# Nanobody replacements against a cyanobacterial nucleotidyl transferase domain protein

A histidine sits beside a tryptophan in a loop of the target, a polymerase nucleotidyl transferase domain-containing protein from Cyanobacteriota. Neighboring helices and strands complete the site. All structures here are predicted, and every effect comes from comparing computed interfaces, with nothing measured.

Target sequence: MQDRQVINTQIPIDYEKISEFCQRWNITELALFGSVLRDDFQPENSDIDVLVSFTQDAHWTLFDLVDMEEDIQAIFQRKVDLVSRRGIERSQNHLRRQAILTSAKVIYAAA

Starting nanobody: EVQLVESGGGLVQPGGSLRLSCAASGFDFELFPMYWVRQAPGKGLEWVATIGAVFDEDYYVDSVKGRFTISRDNAKKSLYLQMNSLRAEDTAVYYCARNKKERGGGYSPYNLDIYRGQGTLVTVSS

Here is the predicted structure of the unmutated complex.
């Protein structure tokens, strides 16, 4: 058996770079959701949807967000939409909230 | 120059409510997480609540959870703290605060290099 975690996605995942990214940005859990997990993913057009959970001490500015997005977009080689788990859990759009939280596939979790 | 001006403090009986306000100027308010901290008589600063800038996240010290609500209005460059079910131990000078760093990660109150205002006094007494 391969010793890598295998998640069915439409793109290869660089787990080492994802781990480094999460450690830099104090992310406790990072998951993929949306079309990257499904057959309707369009390699030329689709963004990567990423769900993140931060430590309580990770209170980022918009300047930090620009740097964070640049980092993860370099890893995936395409546009990435970052969504916080806490933000989604508080969303008044209950259908979107349930769809994301039930379908997301974790690719990084801190010990 | 960063300026933060707190208001809305006063004398209230236990079980009462107050709403604190903070007017911010001299920086792009919407880009920064904002904080309420407080200092009870004879004590150091205590972190009370945080509201995020980037993500829709708010956090509270355990002693105020369920009683206090932090909010912001980016168009008015204003931060608020709704305080309900007030207790004597909530008596303190309350400060609106911002991290002096524009980049580089989150803060704990224990590593504070913050801008804050002059504060507003909340006294909870029967």
């Amino acid at each position: 058996m391969q010793d890598r975690q295998v998640i069915n996605t439409q793109i290869p995942i660089d787990y080492e770079k994802i781990s480094e990214f999460c450690q830099r940005w104090n992310i406790t859990e990072l998951a993929l959701f949306g079309s990257v997990l499904r057959d309707d993913f369009q390699p030329e057009n689709s963004d990567i949807d990423v769900l993140v959970s931060f430590t309580q001490d990770a209170h980022w500015t918009l300047f930090d967000l620009v740097d964070m997005e640049e980092d993860i977009q370099a890893i995936f080689q395409r546009k990435v939409d970052l969504v916080s788990r806490r933000g989604i859990e508080r969303s008044q759009n209950h259908l979107r909230r349930q769809a994301i939280l039930t379908s997301a596939k974790v690719i990084y979790a801190a010990a | 120059e960063v300026q933060l001006v707190e208001s809305g403090g006063g004398l209230v009986q236990p079980g009462g409510s107050l709403r604190l306000s903070c007017a911010a100027s001299g920086f792009d308010f919407e880009l920064f997480p904002m904080y309420w901290v407080r200092q009870a008589p004879g004590k150091g600063l205590e972190w009370v609540a945080t509201i995020g800038a980037v993500f829709d996240e708010d956090y509270y010290v355990d002693s105020v959870k369920g009683r206090f609500t932090i909010s912001r209005d980016n168009a008015k460059k204003s931060l608020y703290l709704q305080m309900n079910s007030l207790r004597a131990e909530d008596t303190a000078v309350y400060y609106c605060a911002r991290n002096k760093k524009e980049r580089g990660g989150g803060y704990s109150p224990y590593n504070l290099d913050i801008y804050r205002g002059q504060g507003t006094l909340v006294t909870v007494s029967s």

In the starting model, the nanobody's CDR1 loop lies along target residues His59 to Phe63. CDR2 reaches a hydrophobic patch and target Arg86 and Arg90, while CDR3 meets target residues from Asp57 to Asp67. Each trial modifies the current lead, the best design so far, and is compared with it.

## Trial 1: L31I/E57D/G106S

L31I/E57D/G106S is predicted to be tolerated, ranking about level, and is not kept. Binder Ile31 preserves leucine's contacts with target Leu62 and Phe63, and the shorter binder Asp57 still hydrogen-bonds to target Ser84. Binder Ser106 adds a hydrogen bond to target Asn26 and rests against Trp60, but the set brings no net gain.

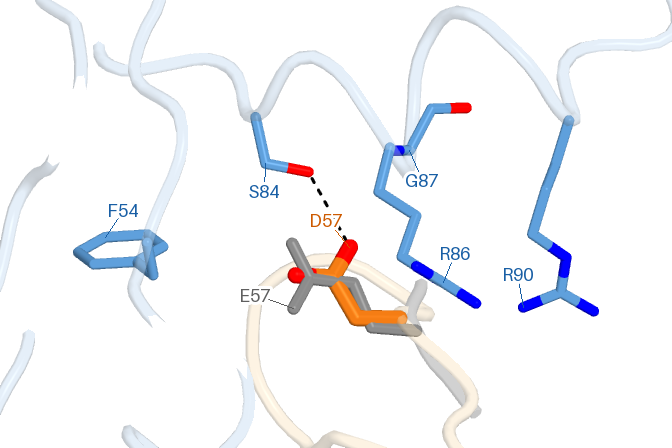
E57D near target Ser84, Arg86 and Gly87, with the old side chain gray, the new one orange and target residues blue. Here and below, any dashes link polar atoms that lie close in one sampled model; the text counts only contacts that most of the models share.

## Trial 2: L31S/P33T/E102L

With L31S/P33T/E102L, computed binding goes down sharply. In the current lead, binder Leu31 covers target Leu62 and Phe63, binder Pro33 fits against target His59 to Thr61, and binder Glu102 touches target Phe63. The variant cannot be placed reliably, so a cost from putting polar side chains at the CDR1 packing positions is only an inference.

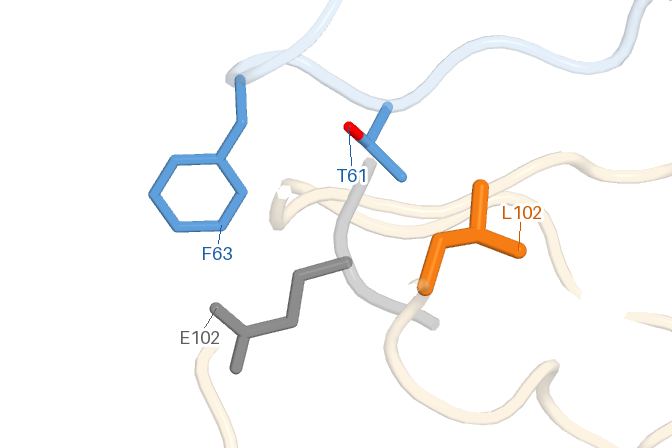
E102L, overlaid on the earlier pose, beside target Thr61 and Phe63.

## Trial 3: E30V/D56Q/G105I

E30V/D56Q/G105I ranks lower. Beforehand, binder Glu30 has no stable contact, the backbone of binder Asp56 bonds to target Arg90, and binder Gly105 only grazes the site. The variant's placement is uncertain, and these sparse contacts do not explain the drop.

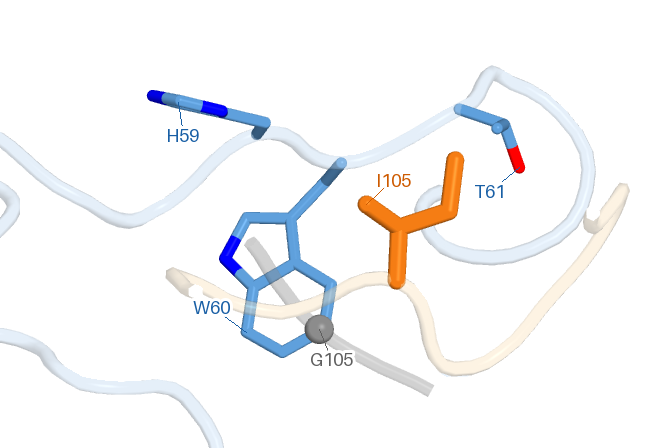
G105I beside target His59, Trp60 and Thr61.

## Trial 4: V54I/F55Y/S108A

V54I/F55Y/S108A is expected to be a much weaker binder. In the current lead, binder Val54 and Phe55 fill a largely hydrophobic patch that includes target Phe54, Leu62, Leu65 and Leu82, while binder Ser108 is peripheral. The patch may lack room for an extra carbon or a partner for a buried hydroxyl, though no dependable structure is available to check.

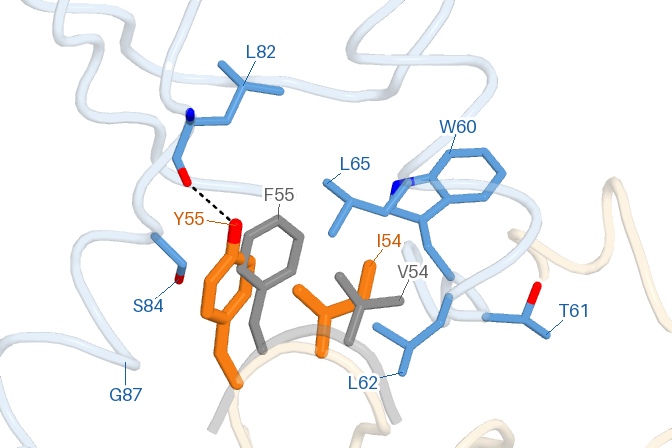
F55Y and V54I among target Leu62, Leu65, Leu82 and Ser84.

## Trial 5: L31Y/D58T/I114L

L31Y/D58T/I114L leaves computed binding about unchanged, so the starting design remains the current lead. Binder Tyr31 keeps leucine's partners, binder Thr58 trades a salt bridge with target Arg90 for hydrogen bonds, and binder Leu114 makes no lasting contact. The backbone bond between binder Tyr107 and target Asp57 disappears. Gains and losses may be cancelling.

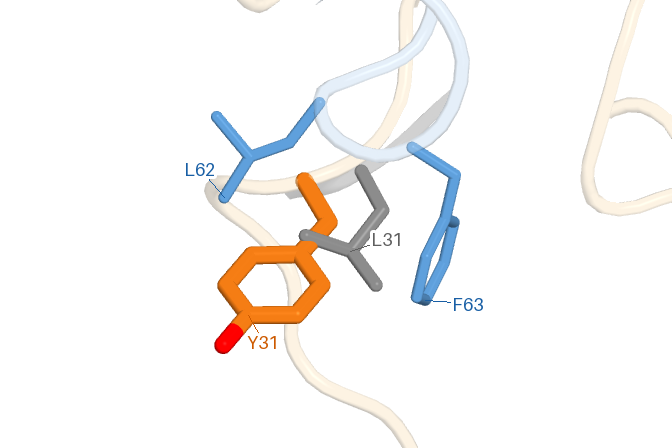
L31Y against target Leu62 and Phe63.

## Trial 6: F32T/G106A/Y107N

F32T/G106A/Y107N is predicted to bind worse. It removes the ring that binder Phe32 rests on target Thr61 and alters CDR3 where binder Tyr107 bonds to the backbone of target Asp57. Lost packing or a changed loop shape could be responsible, but the new geometry is unresolved.

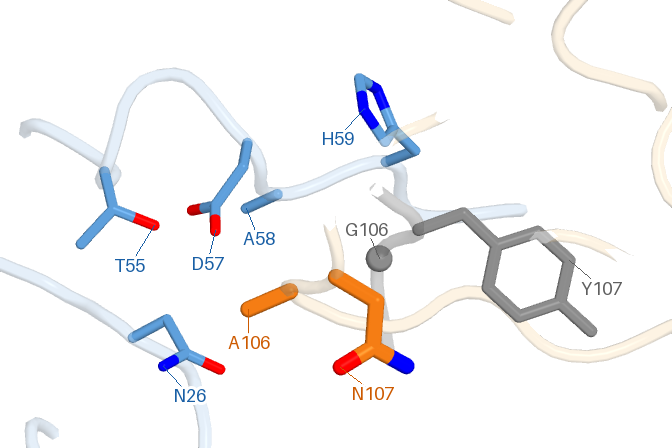
G106A and Y107N near target Asn26, Asp57, Ala58 and His59.

## Trial 7: L31Y

L31Y alone ranks higher and becomes the current lead. Like leucine, binder Tyr31 bonds backbone to backbone with target Leu62 and lies against Leu62 and Phe63. Binder Val54 also gains contact with target Trp60. The broad ring plausibly covers this hydrophobic part of the helix better, and the result suggests that the accompanying replacements in trial 5 masked its benefit.

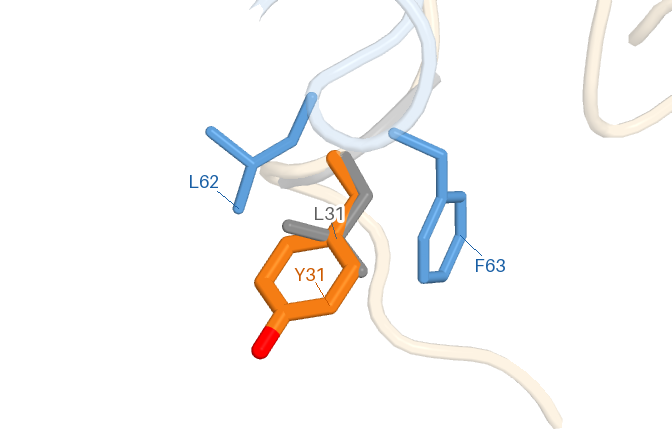
L31Y beside target Leu62 and Phe63.

## Trial 8: Y31W/D56I/P109Y

Y31W/D56I/P109Y is predicted to be severely damaging. In the current lead, binder Asp56 forms a salt bridge with target Arg90, which isoleucine cannot do. Binder Trp31 may also be too bulky, and losing Pro109 may loosen CDR3. Without a trustworthy pose, these remain possibilities.

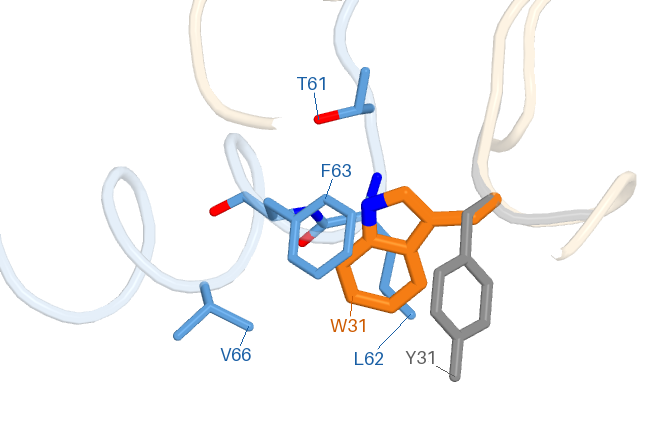
Y31W, overlaid on the earlier pose, near target Leu62, Phe63 and Val66.

## Trial 9: D58T/G105P/G106F

With D58T/G105P/G106F, computed binding goes up, and all three replacements are carried forward. Where glycines only brushed the target, binder Pro105 now presses on target Trp60. Binder Phe106 covers target His59 and Thr61 and hydrogen-bonds through its backbone to that histidine. Binder positions 56 and 58 lose their salt bridges, so a stiffer, better-packed CDR3 probably outweighs that loss, although no replacement is tested alone here.

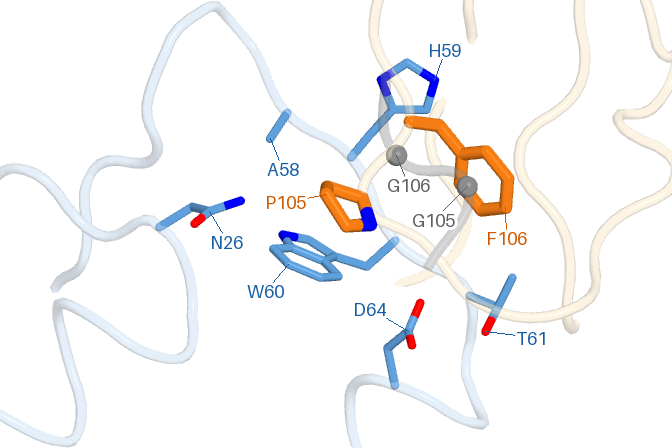
G106F and G105P by target His59, Trp60 and Thr61, with the old binder overlaid on the new pose.

## Trial 10: A53G/R103D/F106R

A53G/R103D/F106R ranks far lower. Binder Arg103 had formed a salt bridge with target Asp67, which an aspartate would be expected to repel. The binder also exchanges its Phe106 ring for a flexible, charged chain and loses the Ala53 methyl near target Trp60. No reliable complex emerges to separate these effects.

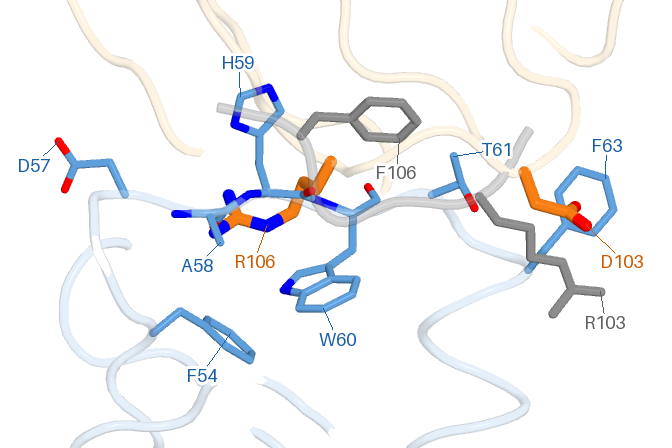
F106R and R103D, overlaid on the earlier pose, near target His59, Thr61 and Phe63.

## Trial 11: Y31G/T50N/R103Y

Y31G/T50N/R103Y is predicted to bind much worse. Binder Gly31 has no side chain to cover target Leu62 and Phe63, and binder Tyr103 has no charge to pair with target Asp67. Binder Thr50, which touched target His59, changes too. Any of these could matter, since the new contacts are uncertain.

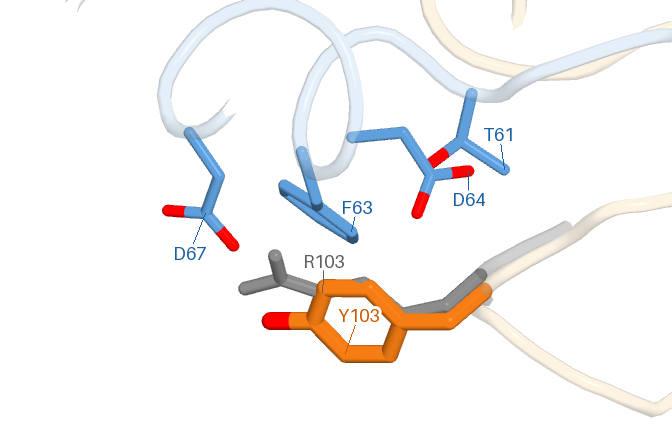
R103Y near target Phe63, Asp64 and Asp67.

## Trial 12: Y59T/G104Y/F106H

Computed binding goes down with Y59T/G104Y/F106H. Binder Tyr104 gains contacts with target Trp25, Asn26 and Trp60. However, binder His106 lacks phenylalanine's packing, binder Thr59 leaves target Arg86, and binder Tyr35 and Pro105 release target His59 and Trp60, respectively. The new contacts apparently fail to make up for the disturbed ones.

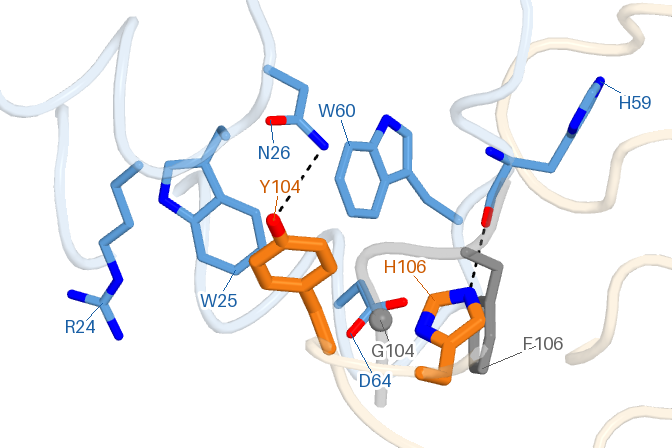
F106H and G104Y near target Trp25, Asn26, His59 and Trp60, with the old binder overlaid on the new pose.

## Trial 13: K101R

K101R is predicted to be tolerated, with no clear change in rank, and is not adopted. Neither side chain at binder position 101 consistently touches the target, and the positive charge is conserved.

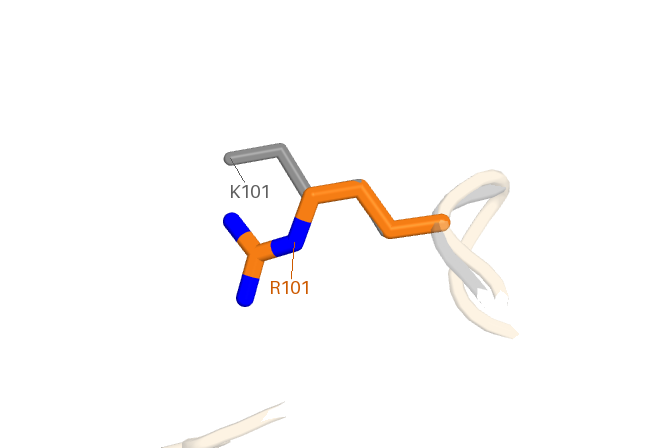
K101R, with no target residue near enough to draw.

## Trial 14: G52S/K101R/Y110N

G52S/K101R/Y110N is predicted to be advantageous and becomes the current lead. None of these positions makes a stable target contact before or after. Elsewhere, binder Asp56 regains its backbone bond to target Arg90, and binder Tyr35 loses its packing against target His59. The contacts do not clearly explain the gain, which may come indirectly through loop shape.

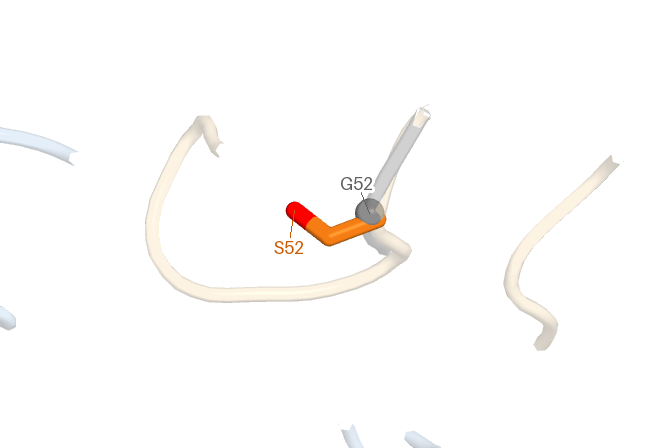
G52S, with no target residue within drawing range.

## Trial 15: F106T

F106T is expected to be a weaker binder. Binder Thr106 retains the backbone-to-backbone bond with target His59 but no longer packs against that residue or target Thr61. New contacts from binder Tyr35, Tyr59 and Tyr107 do not compensate. This single replacement suggests that the phenyl ring contributes beyond the backbone bond.

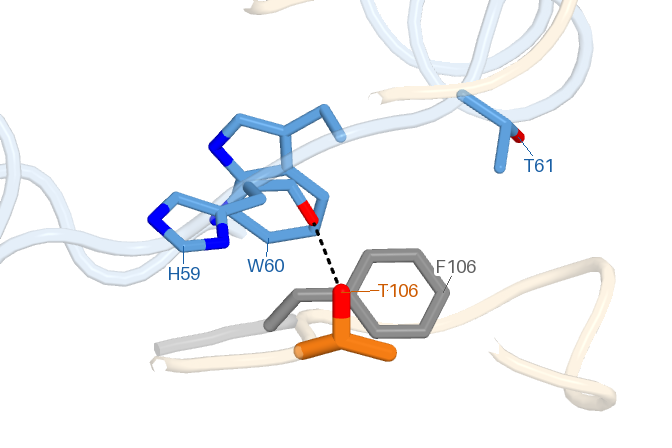
F106T beside target His59, Trp60 and Thr61.

## Trial 16: F32N/Y35P/Y59W

F32N/Y35P/Y59W ranks much lower. Binder Asn32 scarcely reaches target Thr61, whereas phenylalanine lay against both Thr61 and Phe63. Binder Pro35 loses tyrosine's hydrogen bond to target His59 and may distort the nanobody's strand. Binder Trp59 still contacts target Arg86 but gives up a hydrogen bond to the backbone of target Asp57.

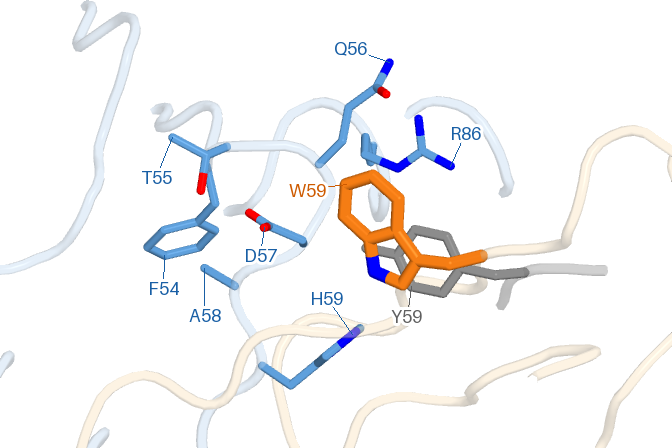
Y59W among target Gln56, Asp57, His59 and Arg86.

## Trial 17: Y31N/R103D/P105V

Y31N/R103D/P105V is predicted to be highly damaging. It removes the binder's Tyr31 ring from target Leu62 and Phe63, reverses the charge facing target Asp67, and replaces the proline against target Trp60. The binding mode is too uncertain to show which loss dominates.

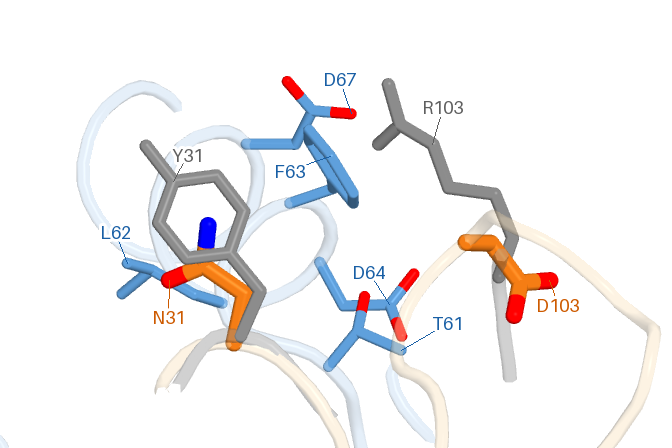
R103D and Y31N, overlaid on the earlier pose, near target Leu62, Phe63 and Asp67.

## Trial 18: A53P/F106Y/N111S

With A53P/F106Y/N111S, computed binding goes down steeply. Binder Tyr106 keeps most of phenylalanine's contacts, and binder Ser111 has no stable partner. Binder Pro53 now meets target Leu62, while binder Val54 and Phe55 lose target Leu62 and Leu65, respectively. The bond from binder Tyr35 to target His59 also goes. Proline may reshape CDR2, though the added hydroxyl at binder position 106 could contribute as well.

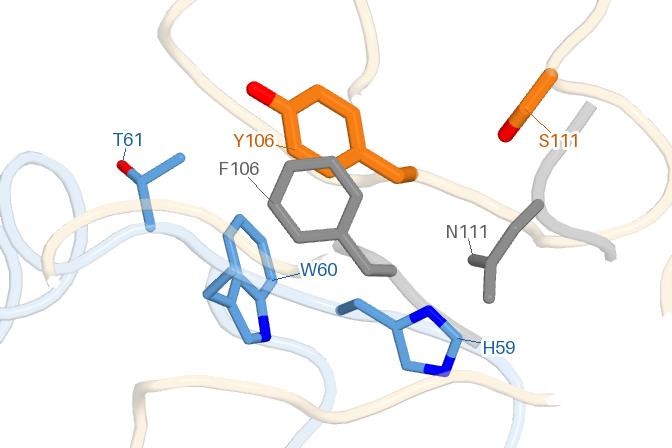
F106Y and N111S, with target His59, Trp60 and Thr61.

## L31Y/G52S/D58T/K101R/G105P/G106F/Y110N

The best design comes from trial 14 and includes the replacements from trials 7 and 9. It is predicted to bind far better than the start, with a confidently modelled interface.

Final nanobody: EVQLVESGGGLVQPGGSLRLSCAASGFDFEYFPMYWVRQAPGKGLEWVATISAVFDETYYVDSVKGRFTISRDNAKKSLYLQMNSLRAEDTAVYYCARNKRERGPFYSPNNLDIYRGQGTLVTVSS

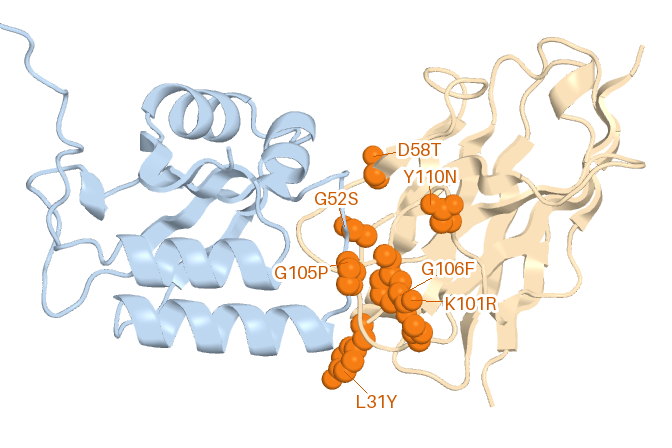
The final complex, with the target pale blue, the binder pale orange and side chains that differ from the start as orange spheres.

## What this target wants from a binder

The predictions favor close packing along target His59 to Phe63, supported by backbone hydrogen bonds. Single replacements give the clearest evidence: tyrosine outranks leucine at binder position 31, and phenylalanine outranks threonine at 106. A ring is no guarantee, since sets containing binder Trp31, His106 or Tyr106 rank lower.

Combined replacements give less certain support for the rest. They favor keeping binder Phe32, Pro33, Tyr35 and Pro105 around the target loop, hydrophobic binder Val54 and Phe55 in the leucine-rich patch, and positive binder Arg103 opposite target Asp67. Salt bridges to target Arg86 and Arg90 appear dispensable, as the final CDR2 holds both through hydrogen bonds and packing.

The predictions disfavor sets that put small polar residues at the CDR1 packing positions, remove the positive charge at binder position 103, or alter the fit of binder positions 53 to 55. Added contacts appear most useful when the established packing survives.